# A nanobody against a Caudoviricetes Holliday junction resolvase

The surface covered by the nanobody was a patch of loop, strand and helix on a Holliday junction resolvase from unclassified Caudoviricetes, where aromatic and aliphatic side chains lay among charged ones. All structures and outcomes here were computed, and none was tested at the bench.

Target sequence: MSTRSKSDEQEQYVANYLDGEVTPNSGAGHTKKGDVLVDKFYLVECKTKMQPTTQFTIKKEWLTKLQGQSLAMHRPYTALVFDFGKVGEEYAVIPLQDLKDYIEKLKGEL

Starting nanobody: QVKLQQSGGGLVQPGGSLRLSCAASESVPSNTLMGWYRQAPGNQRELVATIFGETKTQYADSVKGRFTISRDNAKNTVYLQMNNLEPGDTAVYYCNLIVYHLDADDDEYWGQGTQVTVSS

Backbone model:
């Protein structure tokens, strides 16, 4: 199946899972696309593989680009969501600061 | 209608420091995005730093480690502490406030700008 079709499937799955929506035509490359918006605060970048794999390499440039997009779109939170080629088995990469904040919030709820 | 009152800025030698302030005319919700942008002559306005709520900060790569954004919600004020200033930091600095609305368009406010000049 095509790379675009697989990416679209994953993005829609992630959008549904997070109660967000796939980003409409945004930024340069009007007809391209890609990311998921969740409420007013999150910008999510999605990555998948065409075939099942046992490893996934995270490029630093993806994280720096996502931060730049986040700032330009006035979305203070970001996540890189990826899987190993099976849509529905995703993991999220987030800034360590955010994980710390979430841990502190959980402690306050106990 | 929120108004943003900027203060600070001026002329400083390379390696020096300045602190910019931007006060909102009314109380703003804690879940807002405040930030600083800058524009040098002949360039487009570029983002410098943002703060969401009290602690969620982001910085442009060119200022990381030298600039610090902070916020005093009791005074409805955002600050930009600028250390180790370089001639490339010369620009008009603008503060920005985004007030989010879940079921409506967000409100966006801009300050009038403050000149920062880094020169021998």
């Amino acid at each position: 199946m095509s790379t675009r079709s697989k990416s679209d499937e994953q993005e829609q799955y992630v959008a549904n899972y997070l109660d967000g929506e796939v980003t409409p035509n945004s930024g340069a490359g009007h007809t391209k696309k890609g990311d998921v918006l969740v409420d007013k605060f999150y910008l999510v970048e999605c990555k998948t593989k065409m075939q099942p794999t046992t490893q996934f390499t995270i490029k630093k440039e993806w994280l720096t680009k996502l931060q730049g997009q986040s700032l330009a779109m006035h979305r203070p939170y970001t996540a890189l969501v990826f899987d190993f080629g099976k849509v529905g088995e995703e993991y999220a990469v987030i800034p360590l600061q955010d994980l710390k904040d979430y841990i502190e919030k959980l402690k306050g709820e106990l | 209608q929120v108004k943003l009152q900027q203060s600070g800025g001026g002329l400083v030698q390379p390696g020096g420091s300045l602190r910019l302030s931007c006060a909102a005319s009314e109380s703003v919700p804690s879940n807002t995005l405040m930030g600083w942008y800058r524009q040098a002559p002949g360039n487009q306005r570029e983002l410098v730093a943002t703060i969401f709520g009290e602690t969620k900060t982001q910085y442009a790569d060119s200022v990381k480690g030298r600039f610090t954004i902070s916020r005093d919600n009791a005074k409805n004020t955002v600050y930009l502490q600028m250390n180790n200033l370089e001639p490339g930091d010369t620009a008009v600095y603008y503060c920005n406030l985004i007030v989010y609305h879940l079921d409506a368009d967000d409100d966006e406010y801009w300050g009038q700008g403050t000149q920062v000049t880094v020169s021998s």

Numbering runs sequentially along each chain and follows no antibody scheme. Every edit was made in the binder, and each candidate was compared with the template, the best design up to that point.

## Lys56Phe + Ala104Tyr

In CDR2, Lys56 lay against target Pro76 and Tyr77 and formed a salt bridge with target Asp98. In CDR3, the backbone of Ala104 hydrogen-bonded to target Lys40. With both edits, the binder was predicted to bind far less readily, and the template stayed. No reliable pose emerged. Phenylalanine cannot form the salt bridge, and either new ring might have crowded the interface.

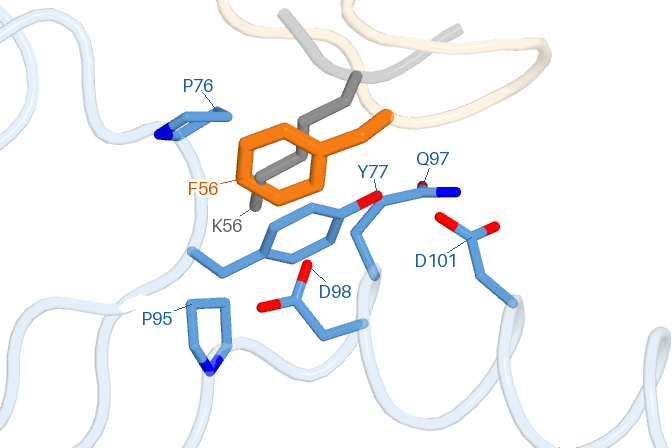
Lys56Phe near target Pro76, Tyr77 and Asp98, with the old side chain gray, the new one orange and target residues blue. Each close-up shows one of several predicted models, with close polar atoms joined by dashes; the text goes by what most predictions agree on, which may be fewer bonds.

## Leu33Met

Leu33, in CDR1, rested against target His74. Predicted binding by the Leu33Met variant surpassed that of the template, which it replaced. Methionine kept His74 and also reached target Pro76, while binder Thr57 gained a hydrogen bond to target Gln97. The longer, unbranched side chain probably fitted across the two rings better.

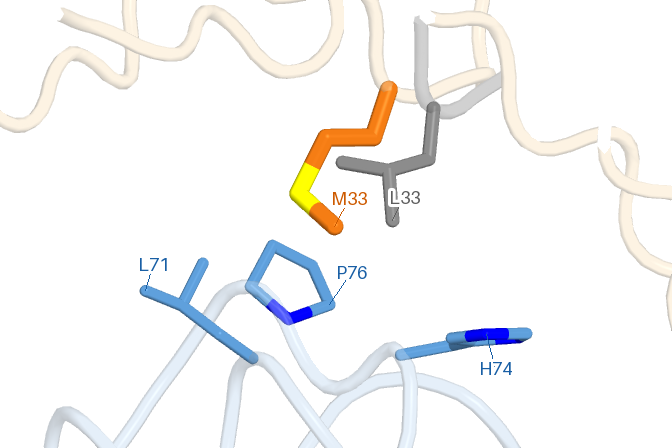
Leu33Met with target Leu71, His74 and Pro76.

## Gln58Trp + Tyr100Phe

Gln58, in CDR2, hydrogen-bonded to target Gln67. Tyr100, in CDR3, contacted target Lys40, Phe41 and His74 and hydrogen-bonded to the His74 backbone. In silico, the variant's affinity declined relative to the template, and it was dropped. Trp58 leaned on target Gln67 and Leu71, and Phe100 kept the tyrosine's packing, but both hydrogen bonds were gone. Nonpolar contact apparently did not make up for them.

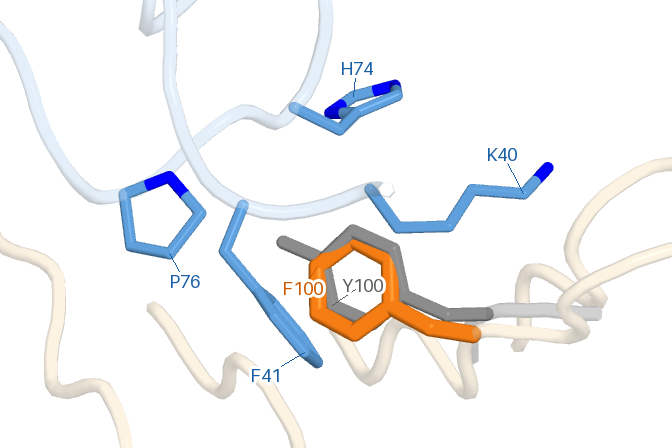
Tyr100Phe with target Lys40, Phe41, His74 and Pro76.

## Met33Tyr + Ala104Gly

Met33 spanned target His74 and Pro76, while Ala104 only grazed target Lys40. The pair appeared to compromise predicted binding severely and was not kept. Gly104 still grazed Lys40, but Tyr33 missed Pro76, and binder Thr57 and Gln58 lost their hydrogen bonds. A rigid ring may have shifted the binder, or glycine may have loosened CDR3.

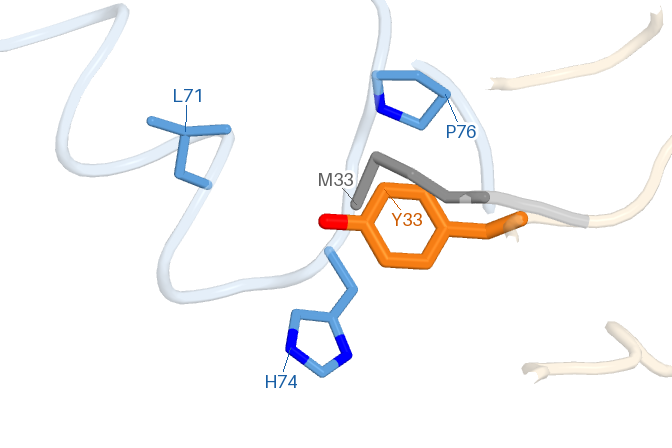
Met33Tyr beside target Leu71, His74 and Pro76.

## Phe52Val + Tyr100Phe

Phe52, in CDR2, sat against target Phe41, Pro76 and Tyr77, and Tyr100 covered the adjoining Lys40, Phe41 and His74. Applied to the template, these edits yielded a much looser predicted binder, which was discarded. The complex could not be modelled with confidence. Valine was probably too short for that aromatic patch, although the tyrosine hydroxyl was removed at the same time.

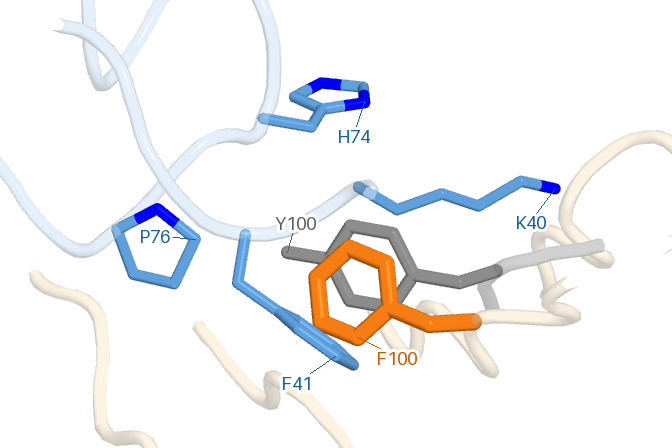
Tyr100Phe amid target Lys40, Phe41, His74 and Pro76.

## Tyr100Phe + Glu108Asp

Tyr100 was hydrogen-bonded to the backbone of target His74, a residue that Glu108 in CDR3 merely brushed. For predicted binding, the pair was strongly detrimental, so the template stood. Phe100 kept target Lys40 and Phe41 but lost His74 altogether, and Asp108 made no lasting contact. Binder Gln58 switched from target Gln67 to Ser70. Weakening the hold on His74 may have let the binder slide.

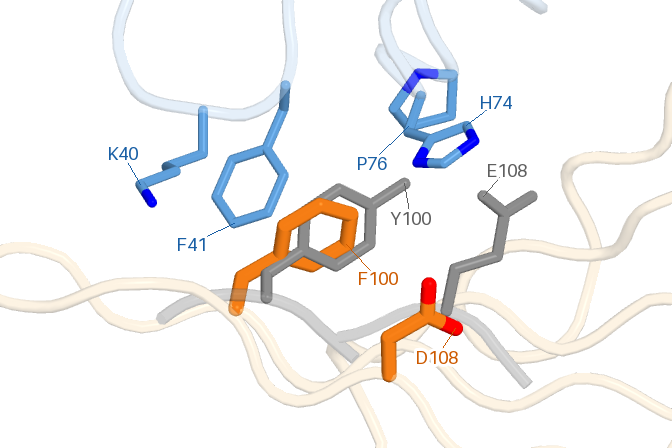
Tyr100Phe + Glu108Asp with target Lys40, Phe41, His74 and Pro76.

## Met33Asn + Asp106Gln

Met33 lay across target His74 and Pro76. Asp106, in CDR3, formed a salt bridge with target Lys40 and a hydrogen bond to His74. So edited, the binder was expected to bind less readily and was set aside. Asn33 fell out of steady contact, and Gln106 only rested on His74. The loss of nonpolar reach, of the charge pair, or of both could explain the decline.

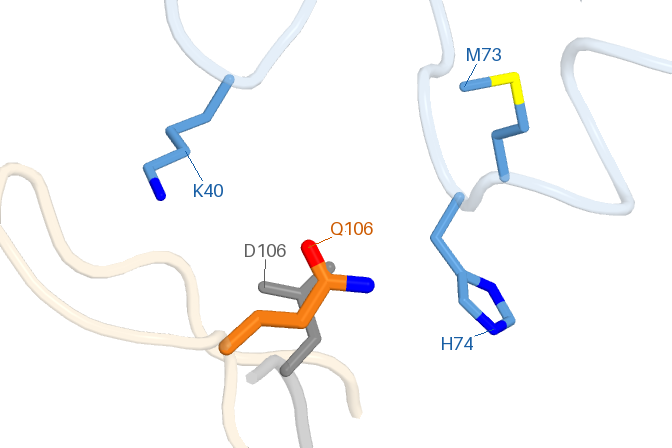
Asp106Gln with target Lys40, Met73 and His74.

## Phe52Ile + Tyr100Met

The rings of Phe52 and Tyr100 both touched target Phe41 and between them covered Lys40, His74, Pro76 and Tyr77. Computed binding by this variant trailed far behind the template's, and neither edit was retained. No dependable pose was found, suggesting that hydrophobicity alone could not replace the shapes of the rings and the tyrosine's hydroxyl.

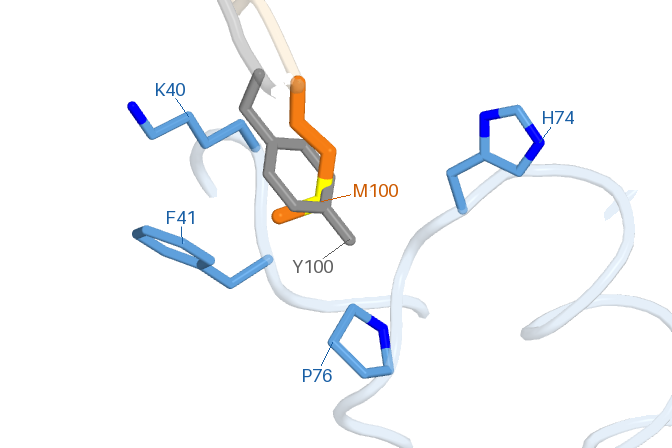
Tyr100Met near target Lys40, Phe41, His74 and Pro76.

## Tyr100Ser

Tyr100 supplied both a ring against target Lys40, Phe41 and His74 and a hydrogen bond to the His74 backbone. The variant's modelled affinity fell below the template's, so tyrosine stayed. Serine hardly reached Lys40 or His74. Binder His101 and Asp106 also lost their bonds to Lys40, although binder Leu102 moved onto target Asp39 and Lys40. The tyrosine therefore seemed to position the surrounding loop as well as make its own contacts.

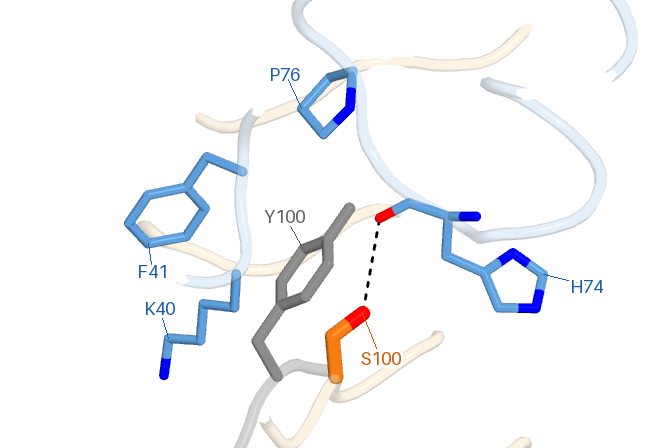
Tyr100Ser with target Lys40, Phe41, His74 and Pro76.

## Phe52Leu + Asp106Trp

Phe52 nestled against target Phe41, Pro76 and Tyr77, while Asp106 bonded to target Lys40 and His74. In the predictions, these edits appeared to damage binding badly, and they were dropped. The binder had no trustworthy placement. Trading a charge partner of Lys40 for a bulky ring was a plausible cause, but the smaller residue at 52 may have contributed.

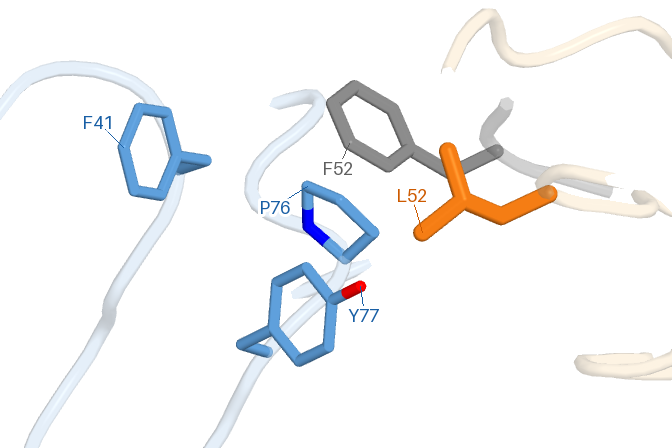
Phe52Leu with target Phe41, Pro76 and Tyr77.

## Phe52Leu + Tyr100Asn

Phe52 and Tyr100 shared target Phe41, and the tyrosine also bonded to the target's His74 backbone. These edits gave a looser binder in the model, leaving the template in place. Leu52 kept the same partners, and Asn100 preserved the backbone bond and touched target Lys40 and Phe41, though it no longer packed against His74. Binder Thr57 and Gln58 lost their hydrogen bonds. The smaller side chains probably filled the site less snugly.

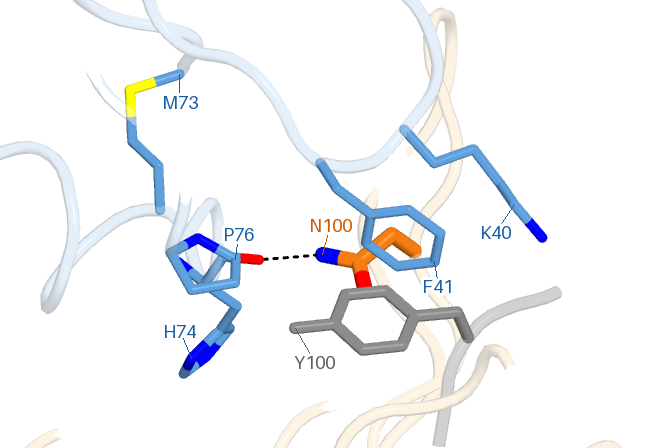
Tyr100Asn with target Lys40, Phe41, His74 and Pro76.

## Thr55Val + Glu108Ile

Thr55, in CDR2, lightly touched target Gln97 and Asp101, and Glu108 skimmed target His74. The pair was highly detrimental to computed binding and was not adopted. Val55 made a backbone hydrogen bond to Gln97 and lay against Asp101, Ile108 still skimmed His74, and binder Gln58 lost its bond to target Gln67. These contacts did not explain so large a drop.

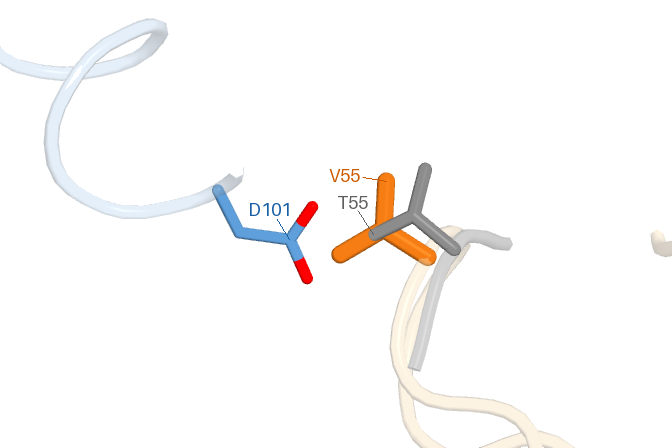
Thr55Val beside target Asp101.

## Asn31Leu + Leu102Tyr

Neither Asn31 in CDR1 nor Leu102 in CDR3 had any lasting contact with the target. Carrying both edits, the binder was predicted to bind more readily, and it became the template. Tyr102 lay against target Asp39 and Lys40 and hydrogen-bonded to Asp39, while Leu31 stayed out of contact. Tyrosine suits such a site, with a ring for the lysine's aliphatic stem and a hydroxyl for the aspartate. It was the likelier contributor, though neither edit was tested alone.

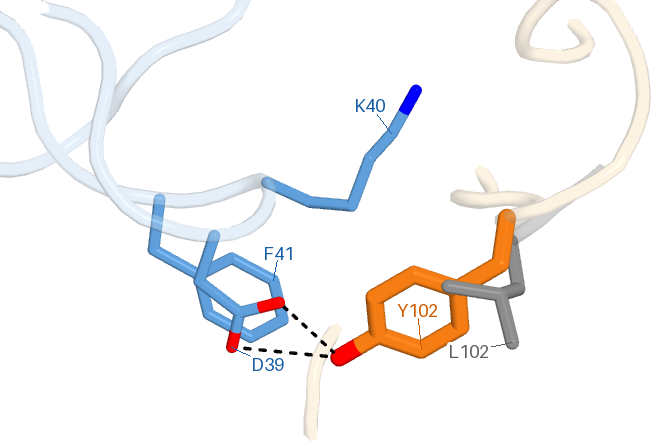
Leu102Tyr with target Asp39, Lys40 and Phe41.

## Ile98Tyr + Asp107Glu

In CDR3, Ile98 touched target His74, and Asp107 had no steady partner. Modelled binding by this variant exceeded the template's, and both edits were carried forward. Tyr98 still met His74, and Glu107 remained free. Binder Lys56 gained contact with target Pro76, while binder Asp106 lost its hydrogen bond to His74. A flat ring may have matched the histidine better, but this pair could not establish that.

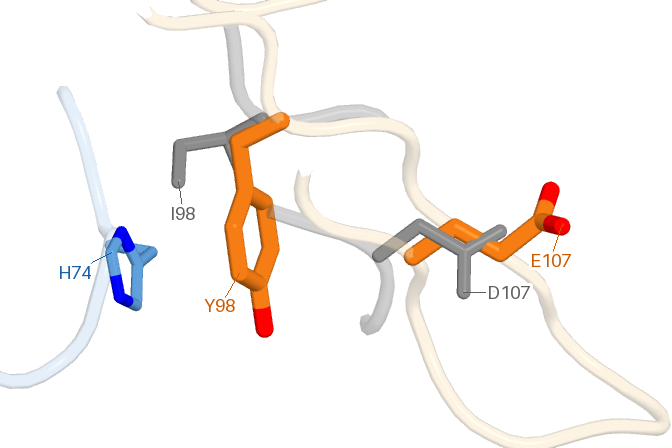
Ile98Tyr + Asp107Glu with target His74.

## Tyr98Val

The binder's Tyr98 lay against target His74. In silico, the valine variant's affinity declined, and tyrosine was retained. Val98 still touched His74, but binder Lys56 lost target Pro76. This isolated change suggested that a small branched side chain covered the histidine less well than a ring.

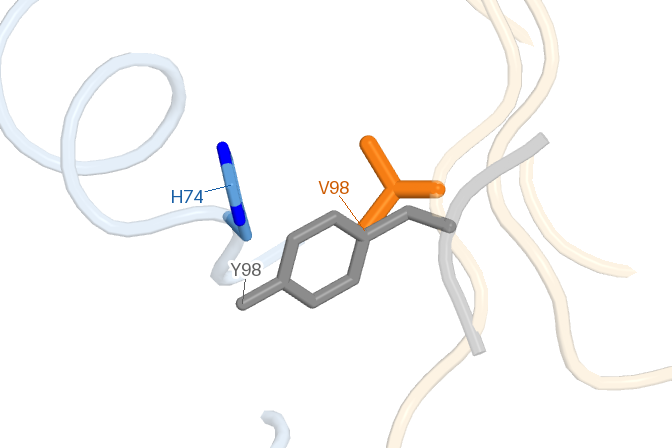
Tyr98Val beside target His74.

## Tyr98Phe

Tyr98 contacted target His74 without hydrogen-bonding to it. Removing its hydroxyl appeared neutral for predicted binding, and the template was unchanged. Phe98 kept the same contact, so the ring seemed to be what mattered here.

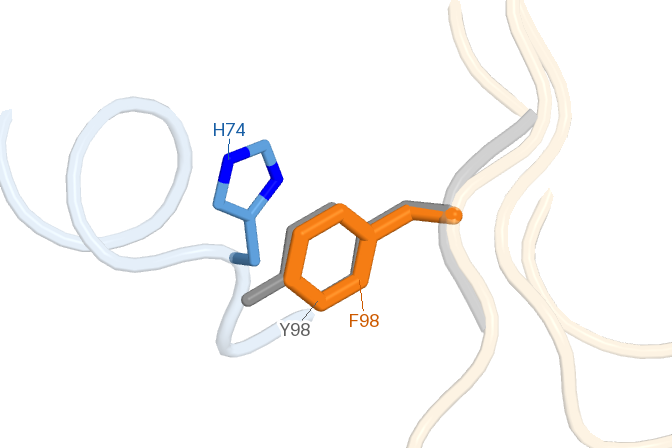
Tyr98Phe beside target His74.

## Met33Ser + Tyr98Thr

Met33 and Tyr98 both pressed on target His74, and the methionine also reached Pro76. The edits yielded a far looser predicted binder, which was discarded. Ser33 lost steady contact, and Thr98 scarcely reached His74. Binder Leu31 and Tyr102 picked up target Phe41, and binder Gln58 moved from target Gln67 to Ser70. The short polar residues probably left the histidine poorly covered and let the pose drift.

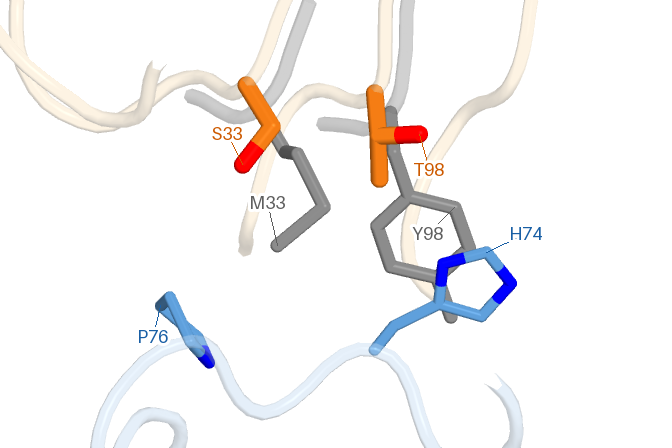
Met33Ser + Tyr98Thr with target His74 and Pro76.

## Phe52Leu + Tyr100Trp

Phe52 contacted target Phe41, Pro76 and Tyr77, next to where Tyr100 held Lys40, Phe41 and His74. For expected binding, the combination was very detrimental, and the template remained. Trp100 kept the tyrosine's contacts, including the backbone bond, and added Pro76. However, Leu52 lost Phe41 and binder Met33 lost Pro76. The larger ring may have displaced its neighbours, though its effect could not be separated from the leucine's.

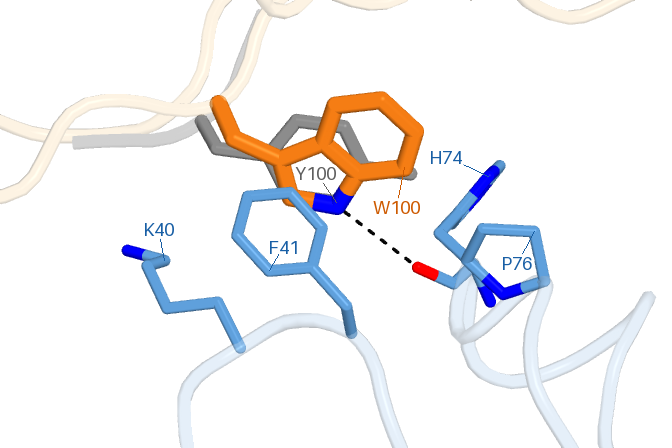
Tyr100Trp with target Lys40, Phe41, His74 and Pro76.

## Thr57Ile

Thr57, in CDR2, hydrogen-bonded to target Gln97. With isoleucine there, the binder was predicted to bind about as before, and threonine was kept. Ile57 made only glancing contact with Gln97, suggesting that this hydrogen bond contributed little.

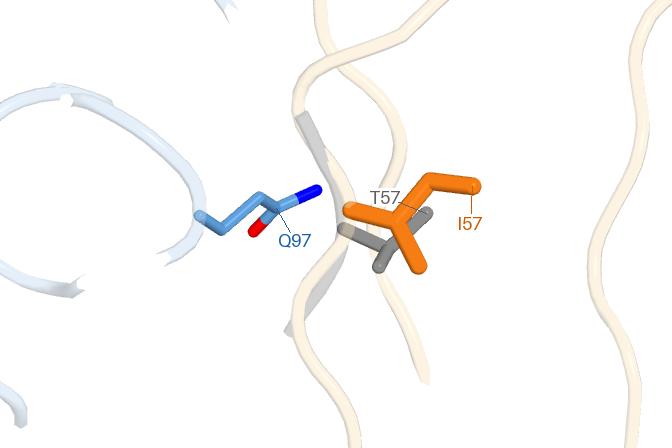
Thr57Ile beside target Gln97.

## The final design

The best design carried Asn31Leu + Leu33Met + Ile98Tyr + Leu102Tyr + Asp107Glu. It was predicted to bind far better than the starting nanobody, with moderate confidence in the modelled interface.

Final nanobody: QVKLQQSGGGLVQPGGSLRLSCAASESVPSLTMMGWYRQAPGNQRELVATIFGETKTQYADSVKGRFTISRDNAKNTVYLQMNNLEPGDTAVYYCNLYVYHYDADDEEYWGQGTQVTVSS

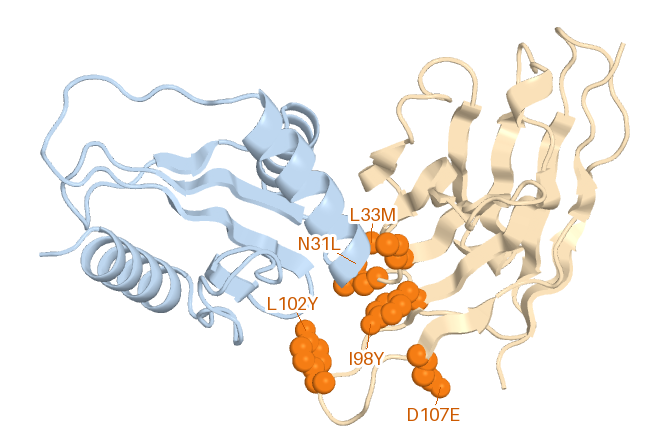
The final complex, with the target pale blue, the binder pale orange and side chains that differ from the start as orange spheres.

## What the target wanted

The predictions favored close coverage of target Phe41, His74, Pro76 and Tyr77. On the binder, that meant a flexible methionine at 33, phenylalanine at 52, tyrosine or phenylalanine at 98, and tyrosine at 100 for both packing and the bond to the His74 backbone. Target Asp39 and Lys40 were served by binder Tyr102, Asp106 and the His101 backbone. Binder Lys56 paired with target Asp98 and binder Gln58 with target Gln67, while position 57 tolerated losing its hydrogen bond.

The predictions disfavored shrinking the side chains at 98 and 100, each shown by a single edit. Candidates that replaced Met33 or Phe52, put tryptophan at 100, or removed the charge at 56 or 106 also fared worse, although those cautions rested on paired edits.